User: The target is an ArpU family transcriptional regulator, or possibly one domain of it: MHVSLIQQRDSKISRTLRGVKKTNSEIGGLQMEQLAFFPEITNEEYKEIQREVAKALFNYRALKVRMINQEECAAENISSPFVEVRNTKKIKDIKYIQMKRALEHALDPEQREIIERKYLNNGLMSDKAVKAQMMMENNWFYTQKRHAIMALAEALLII

The starting antibody Fv, numbered sequentially along each chain, is: VH: QVQLQQSGTELMRPGASVKISCKAFGYIFTYAFINWMKQRPGQGLDWIGYIFLDDGDTTNNRKFKGKATLTVDRSSSTAYMELSSLTSEDSAVYYCARDSGSNPYLAYWGQGTLVTVSA VL: DIVLTQSPTYLAVSLGQRATISCRASESVSRGSNTPLHWYQQKPGQPPKLLIYRASILASGIPARFSGSGSRTDFTLTINPVETDDVATYYCQQMFKVPYTFGSGTKLEIK

Structure prediction before any mutation:
Amino acid sequence: MHVSLIQQRDSKISRTLRGVKKTNSEIGGLQMEQLAFFPEITNEEYKEIQREVAKALFNYRALKVRMINQEECAAENISSPFVEVRNTKKIKDIKYIQMKRALEHALDPEQREIIERKYLNNGLMSDKAVKAQMMMENNWFYTQKRHAIMALAEALLII
Amino acid sequence: QVQLQQSGTELMRPGASVKISCKAFGYIFTYAFINWMKQRPGQGLDWIGYIFLDDGDTTNNRKFKGKATLTVDRSSSTAYMELSSLTSEDSAVYYCARDSGSNPYLAYWGQGTLVTVSA
Amino acid sequence: DIVLTQSPTYLAVSLGQRATISCRASESVSRGSNTPLHWYQQKPGQPPKLLIYRASILASGIPARFSGSGSRTDFTLTINPVETDDVATYYCQQMFKVPYTFGSGTKLEIK
């Protein structure tokens, strides 16, 4: 399950193979060999994915507080005590739910811990600080962080 | 796929320095490490250190502190290892190798660079 | 530093039989799902070639007659059946913590 995000992309490409009408698993062994060696994502693609996931995670910090405040207002049977400048409640509720679901179900515990420490607990923390707090070997840390970023990107339909 | 091409054989004198190159061809994923290994004739492998391609951060084996300096030139997709103050103990084949980026194992190896230090 | 001790140092096996190479680590190289113990084959004049990663996973393009097993401190590479192309030196390697270390090697020969 180790490079599953890259293999998910390859599997999706194999299943849909743009207009190719062959069977989906083995036809044209040459095609399957090429798909098995599908190149890793480009540096530019990964940087863009990382940026979008980071933006979503940063926004989630505010959405989490927003959800708590909405629940408090409902429990007190009142409307929000602050002026509403923009009516974006539905999309914000959906964003909160989708990110919460992704964090709970798309990541293993070590991956979730990396994401929480880096992006969610006290704002953006450096990779160096997160590695030190978790006492993780450098190479393993970056492998797990990449898997976490890609898993969140998939779960949030960013890719 | 990814290929690593190392610079050629180096014939050196004691006290000199040598800089070995490791050029990556094909797909270059910068969230990966270039590792360097030393192998004396007929002997096993010593890990010298690695460099993270994204930011150039290095970690060296204490055994090679002060001996090996690792750098990367991202514009040319080339990693370098400089060996200083050469002695006969530095005569070996030196390899660069890259992890897969997705798992920490050495998937791609350069062909090796023979360094010979003689008086 | 994690010391990897391979045994035997030299192994002679009849063609078609099973070869078993052991690698023992001086401390555990496993934590949770992370077991970065890898096996490489090296022929004279060539760089090492990855055979097995994370103790038991067969690398792409490697014949199924190669297999790996083990956990924590005790690991085994098995070649069954041994073929003439398998004459080489075999190394285990840990990437659990720096400095990364290699085993001392096992030279496989055909009887």

Advisor: All structures and effects here are computed, by comparing predicted interfaces, and none is measured.

User: What happens with heavy-chain Y to N at position 27, in CDR-H1, and S to D at position 102, in CDR-H3?

Advisor: The pair is predicted to be advantageous and becomes the parent. The pose shifts, and N27 gives up the tyrosine's contacts with target E40, I41 and T42. D102 keeps the backbone hydrogen bond to target H147 and adds a salt bridge to target R146. That charge pairing may help, but neither mutation is tested alone.

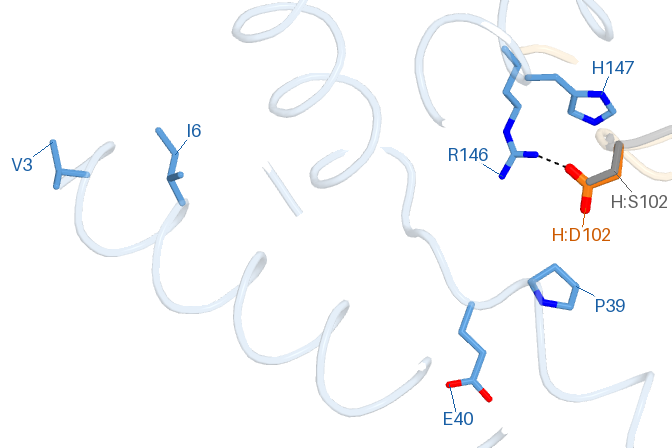
Heavy-chain S102D near target R146 and H147, with the old side chain gray, the new one orange and target residues blue. Throughout, dashed lines are the polar contacts of just the one model drawn; only those that persist from model to model count as bonds in the text.

User: And heavy-chain F to S at position 29, in CDR-H1?

Advisor: The design is far less likely to bind, by the model, so the parent stays. F29 rests against target Y46 and R146, whereas serine yields no reliable pose. A small polar side chain probably cannot replace the ring's broad nonpolar surface.

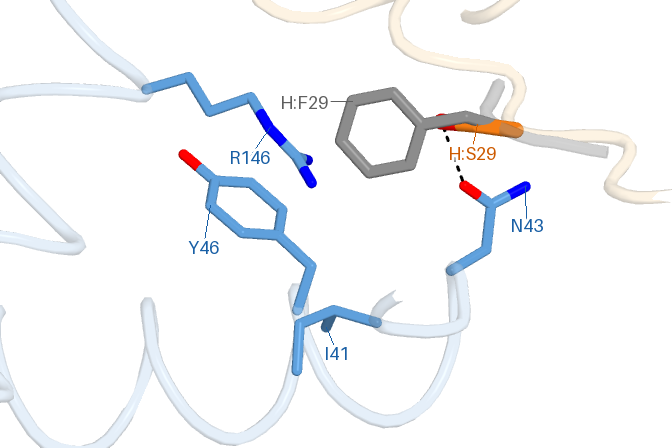
Heavy-chain F29S with target I41, N43, Y46 and R146.

User: What about heavy-chain N to Y at position 27 and D to N at position 99, in CDR-H3, plus light-chain G to Y at position 32, in CDR-L1?

Advisor: Predicted affinity is much lower, and the set is dropped. In the parent, heavy-chain D99 only grazes target N139, and the other two positions make no lasting contact. The variant cannot be placed with confidence, so contacts do not explain the loss.

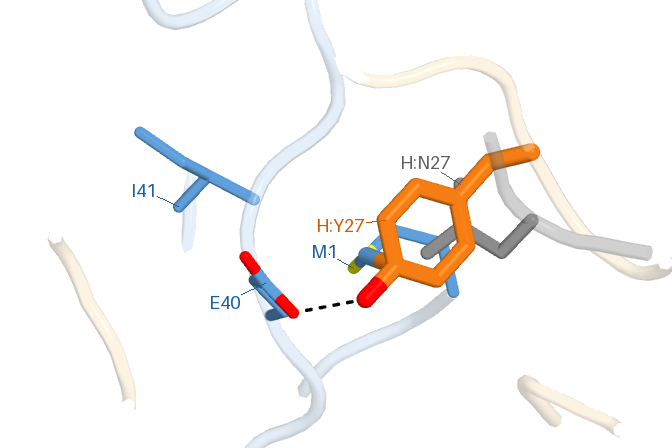
Heavy-chain N27Y with target M1, E40 and I41.

User: Suppose light-chain G to Y at position 32 comes with P to L at position 36, also in CDR-L1, and heavy-chain F to Y at position 52, in CDR-H2?

Advisor: The modelled interaction gets stronger, and all three carry forward. Light-chain Y32 lies against target E110 and L36 against target W140, where neither old residue made steady contact. Heavy-chain Y52 keeps the packing on target Y142. In the shifted pose, light-chain R31 also reaches target E110, while heavy-chain F29 leaves target Y46. Broader light-chain coverage plausibly helps, though the credit cannot be divided.

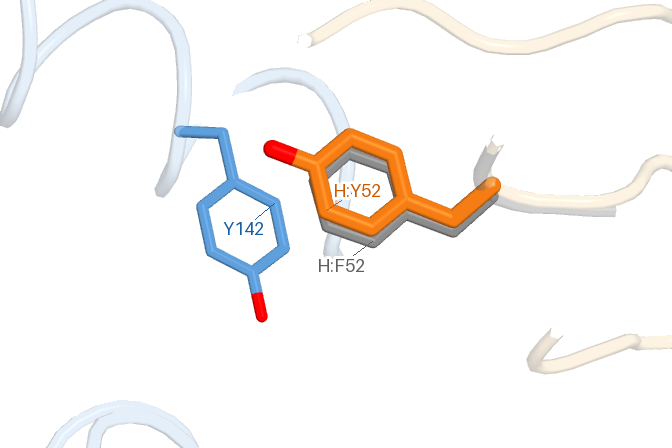
Heavy-chain F52Y with target Y142.

User: How does heavy-chain T to I at position 30, in CDR-H1, fare?

Advisor: It is predicted to bind more tightly and becomes the parent. The pose moves, and threonine's side-chain hydrogen bond to target N43 goes, but the backbone bond and packing remain. Isoleucine is similarly branched and more hydrophobic, which suggests that nonpolar contact matters more here than the hydroxyl.

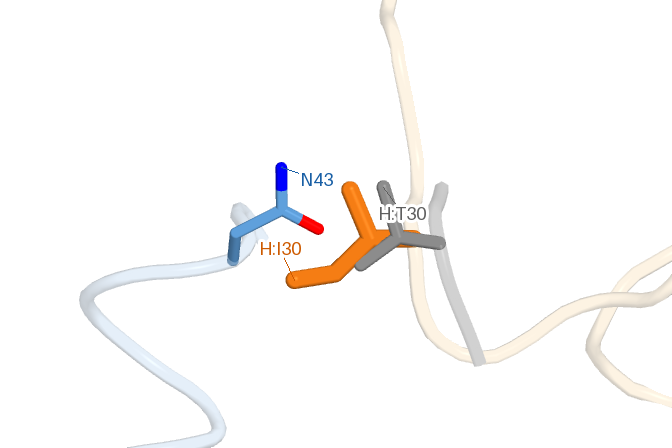
Heavy-chain T30I with target N43.

User: On this parent, what do heavy-chain N to Y at position 27 and D to N at position 99 do?

Advisor: They are predicted to be damaging and are not kept. Where N27 only brushed target E40, Y27 contacts target T42 and hydrogen-bonds to target N43. But the pose shifts and CDR-H3 loosens: N99 loses the hydrogen bond to target N139, heavy-chain P104 leaves that same residue, and heavy-chain D102 loses its side-chain bond to target H147. Those losses may outweigh the new contacts.

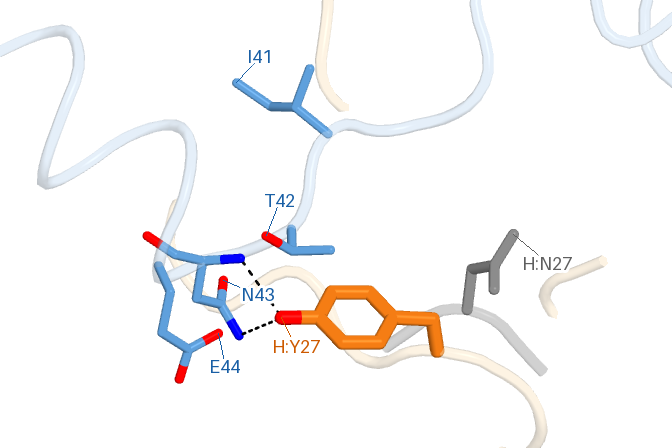
Heavy-chain N27Y with target I41, T42, N43 and E44, the old binder laid onto the new pose.

User: And those two mutations with light-chain R to Y at position 31, in CDR-L1?

Advisor: The modelled interaction gets much weaker, leaving the parent in place. Light-chain R31 forms a salt bridge with target E110, hydrogen-bonds to the backbone of target M134 and lies against target M136. Tyrosine keeps only the M136 contact. Heavy-chain N99 does bond to target N139 here, so the larger drop than in the previous step points to the missing arginine.

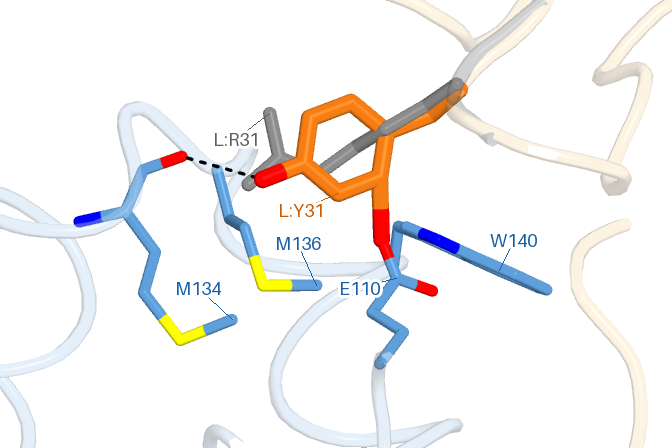
Light-chain R31Y with target E110, M134, M136 and W140, the old binder laid onto the new pose.

User: What if only heavy-chain D to N at position 99 and light-chain R to Y at position 31 are made?

Advisor: Predicted affinity is again far lower, and the pair is discarded. Heavy-chain N99 holds its bond to target N139, but light-chain Y31 scarcely reaches target E110, and heavy-chain P104 comes away from target N139 and T143. A neutral ring seems a poor substitute for a long cation beside glutamate, although heavy-chain N99 may share the blame.

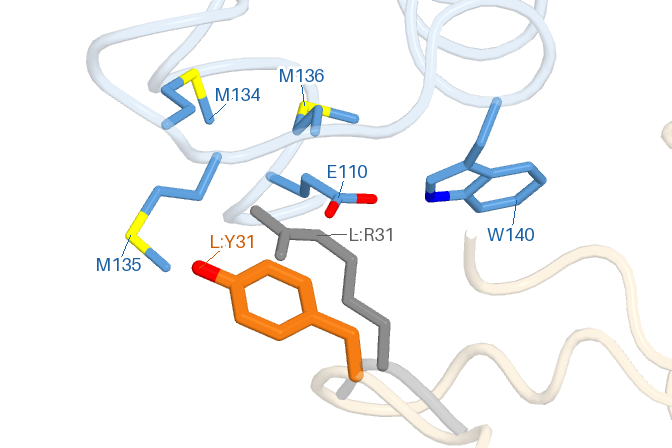
Light-chain R31Y with target E110, M134, M135, M136 and W140.

User: What about light-chain F to R at position 96, in CDR-L3?

Advisor: It is predicted to be tolerated, with no real gain, so the parent stands. Both side chains only skim target E137, and arginine forms no salt bridge with it. The pose shifts and heavy-chain D102 loses its side-chain bond to target H147, at no evident cost.

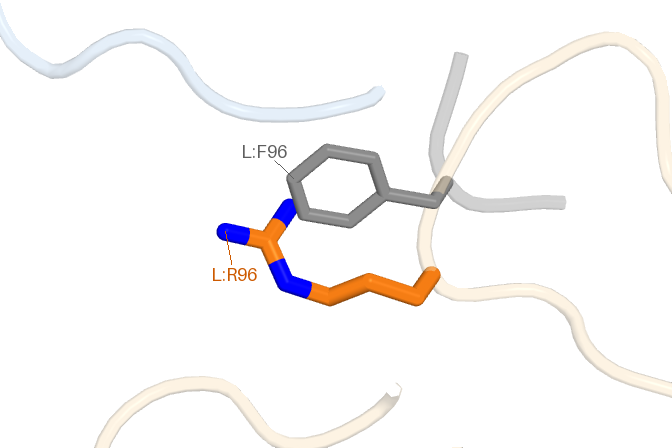
Light-chain F96R, with no target residue close enough to draw.

User: And heavy-chain D to Q at position 57, in CDR-H2?

Advisor: This design is less likely to bind, by the model, and D57 stays. Neither residue makes steady contact with the target, so direct contacts offer no explanation. The effect may be indirect, since the pose shifts and light-chain R54 loses its packing on target W140.

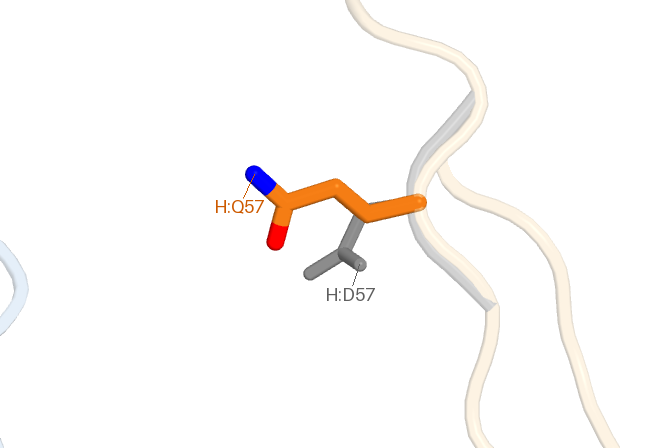
Heavy-chain D57Q, the old binder laid onto the new pose, with no target residue close enough to draw.

User: What comes of heavy-chain Y to F at position 31, in CDR-H1, with light-chain Y to H at position 100, in CDR-L3?

Advisor: The variant is predicted to bind more weakly and is set aside. Heavy-chain F31 keeps its contacts with target N43, Y46 and R146 and adds target K47, while light-chain H100 still bonds to target E137. These local contacts do not explain the drop. The shifted pose may, as heavy-chain Y50 loses target N138, heavy-chain P104 loses target T143 and light-chain R31 loses target M134.

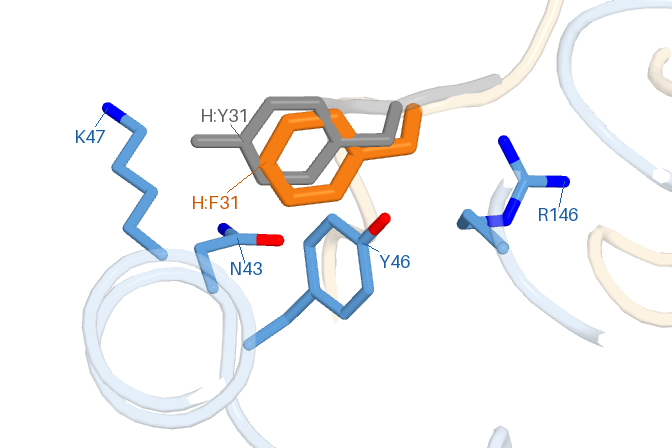
Heavy-chain Y31F with target N43, Y46, K47 and R146.

User: How about light-chain Y to R at position 32 and T to S at position 35, both in CDR-L1?

Advisor: Predicted affinity is about the same, so the parent is retained. R32 lies against target E110 as tyrosine did and adds salt bridges to target E110 and E113. Position 35 makes no lasting contact either way. The cost of stripping water from the charges may offset the new pairing.

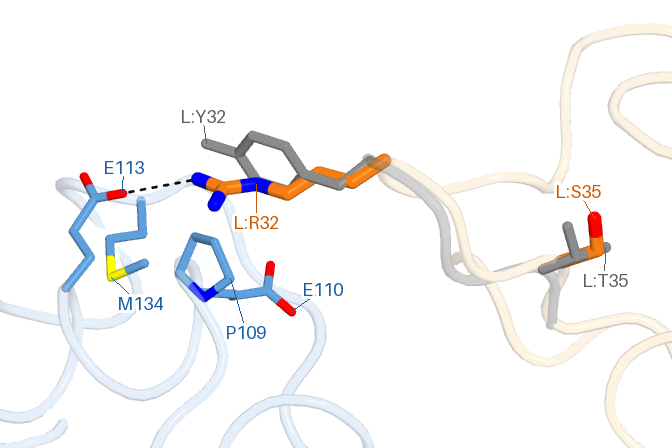
Light-chain Y32R and T35S with target P109, E110, E113 and M134, the old binder laid onto the new pose.

User: What about heavy-chain D to Y at position 102 with light-chain Y to I at position 53, in the framework?

Advisor: The combination is predicted to be severely damaging and is not adopted. Heavy-chain Y102 reaches target L35 and F38 and keeps the backbone bond to target H147, but loses the side-chain bond. The pose shifts, with heavy-chain P104 leaving target N139 and light-chain R31 no longer packing on target E110. The bulky ring may be responsible, but light-chain position 53, despite making no steady target contact, could support the loops.

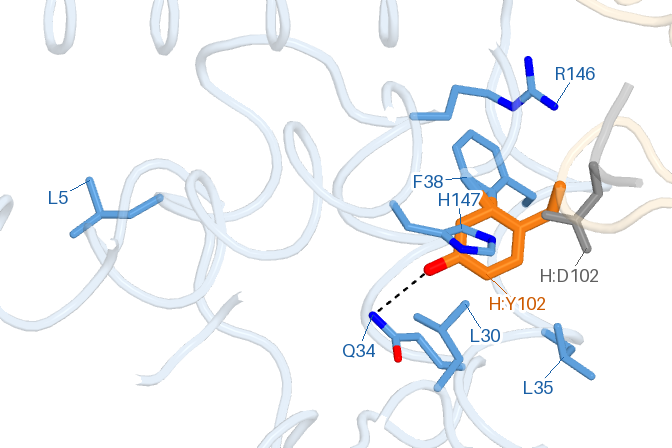
Heavy-chain D102Y with target L5, L30, Q34, L35, F38, R146 and H147.

User: And light-chain K to Q at position 97, in CDR-L3?

Advisor: The modelled interaction is essentially unchanged, and the parent stays. Lysine and glutamine both just graze target E137, so the charge seems to matter little.

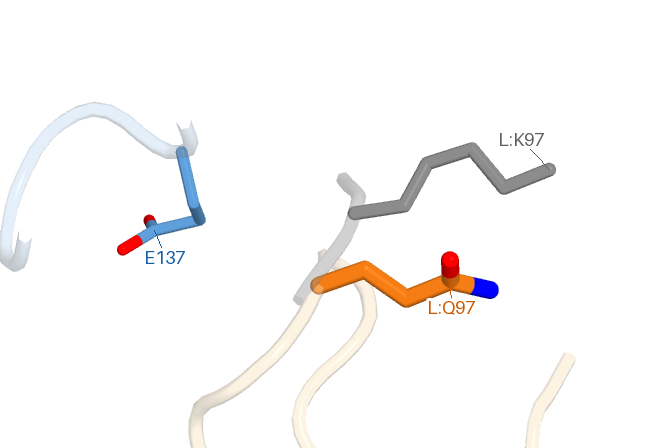
Light-chain K97Q with target E137.

User: Which design is best overall?

Advisor: The parent from the fifth step, with heavy-chain N27, I30, Y52 and D102 and light-chain Y32 and L36. It is predicted to bind far more tightly than the start, with moderate confidence in its interface: VH: QVQLQQSGTELMRPGASVKISCKAFGNIFIYAFINWMKQRPGQGLDWIGYIYLDDGDTTNNRKFKGKATLTVDRSSSTAYMELSSLTSEDSAVYYCARDSGDNPYLAYWGQGTLVTVSA VL: DIVLTQSPTYLAVSLGQRATISCRASESVSRYSNTLLHWYQQKPGQPPKLLIYRASILASGIPARFSGSGSRTDFTLTINPVETDDVATYYCQQMFKVPYTFGSGTKLEIK

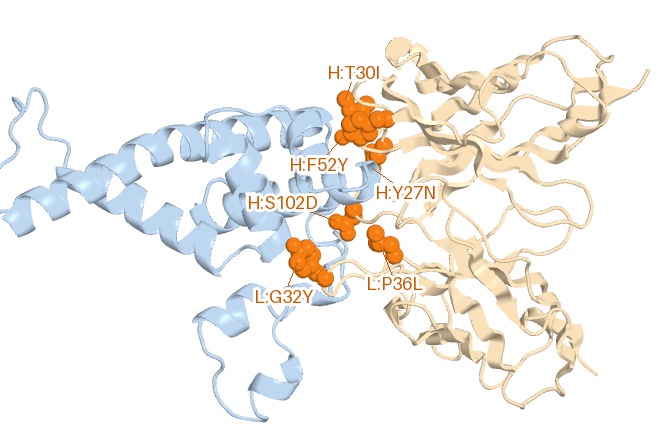
The whole final complex, target pale blue and binder pale orange, with side chains that differ from the start as orange spheres.

User: What does this target want from a binder?

Advisor: The predictions favor large hydrophobic or aromatic side chains in CDR-H1: heavy-chain F29 against target I41 and R146, I30 against target N43, and Y31 against target N43 and Y46. The target stretch from E137 to H147 takes heavy-chain rings at F33, Y52 and P104, and hydrogen bonds from heavy-chain Y50, D99 and D102 and light-chain Y100. Target E110 appears to want the positive charge of light-chain R31, with tyrosine or arginine beside it at position 32, and target W140 suits nonpolar contact such as light-chain L36.

The predictions argue against serine at heavy-chain 29, glutamine at heavy-chain 57 and tyrosine at light-chain 31. Heavy-chain N99 and Y102 are also suspect, though seen only in combinations. Light-chain 96 and 97 tolerate the changes tried, and extra contacts are no guarantee of a predicted gain, especially when the pose shifts and existing ones are lost.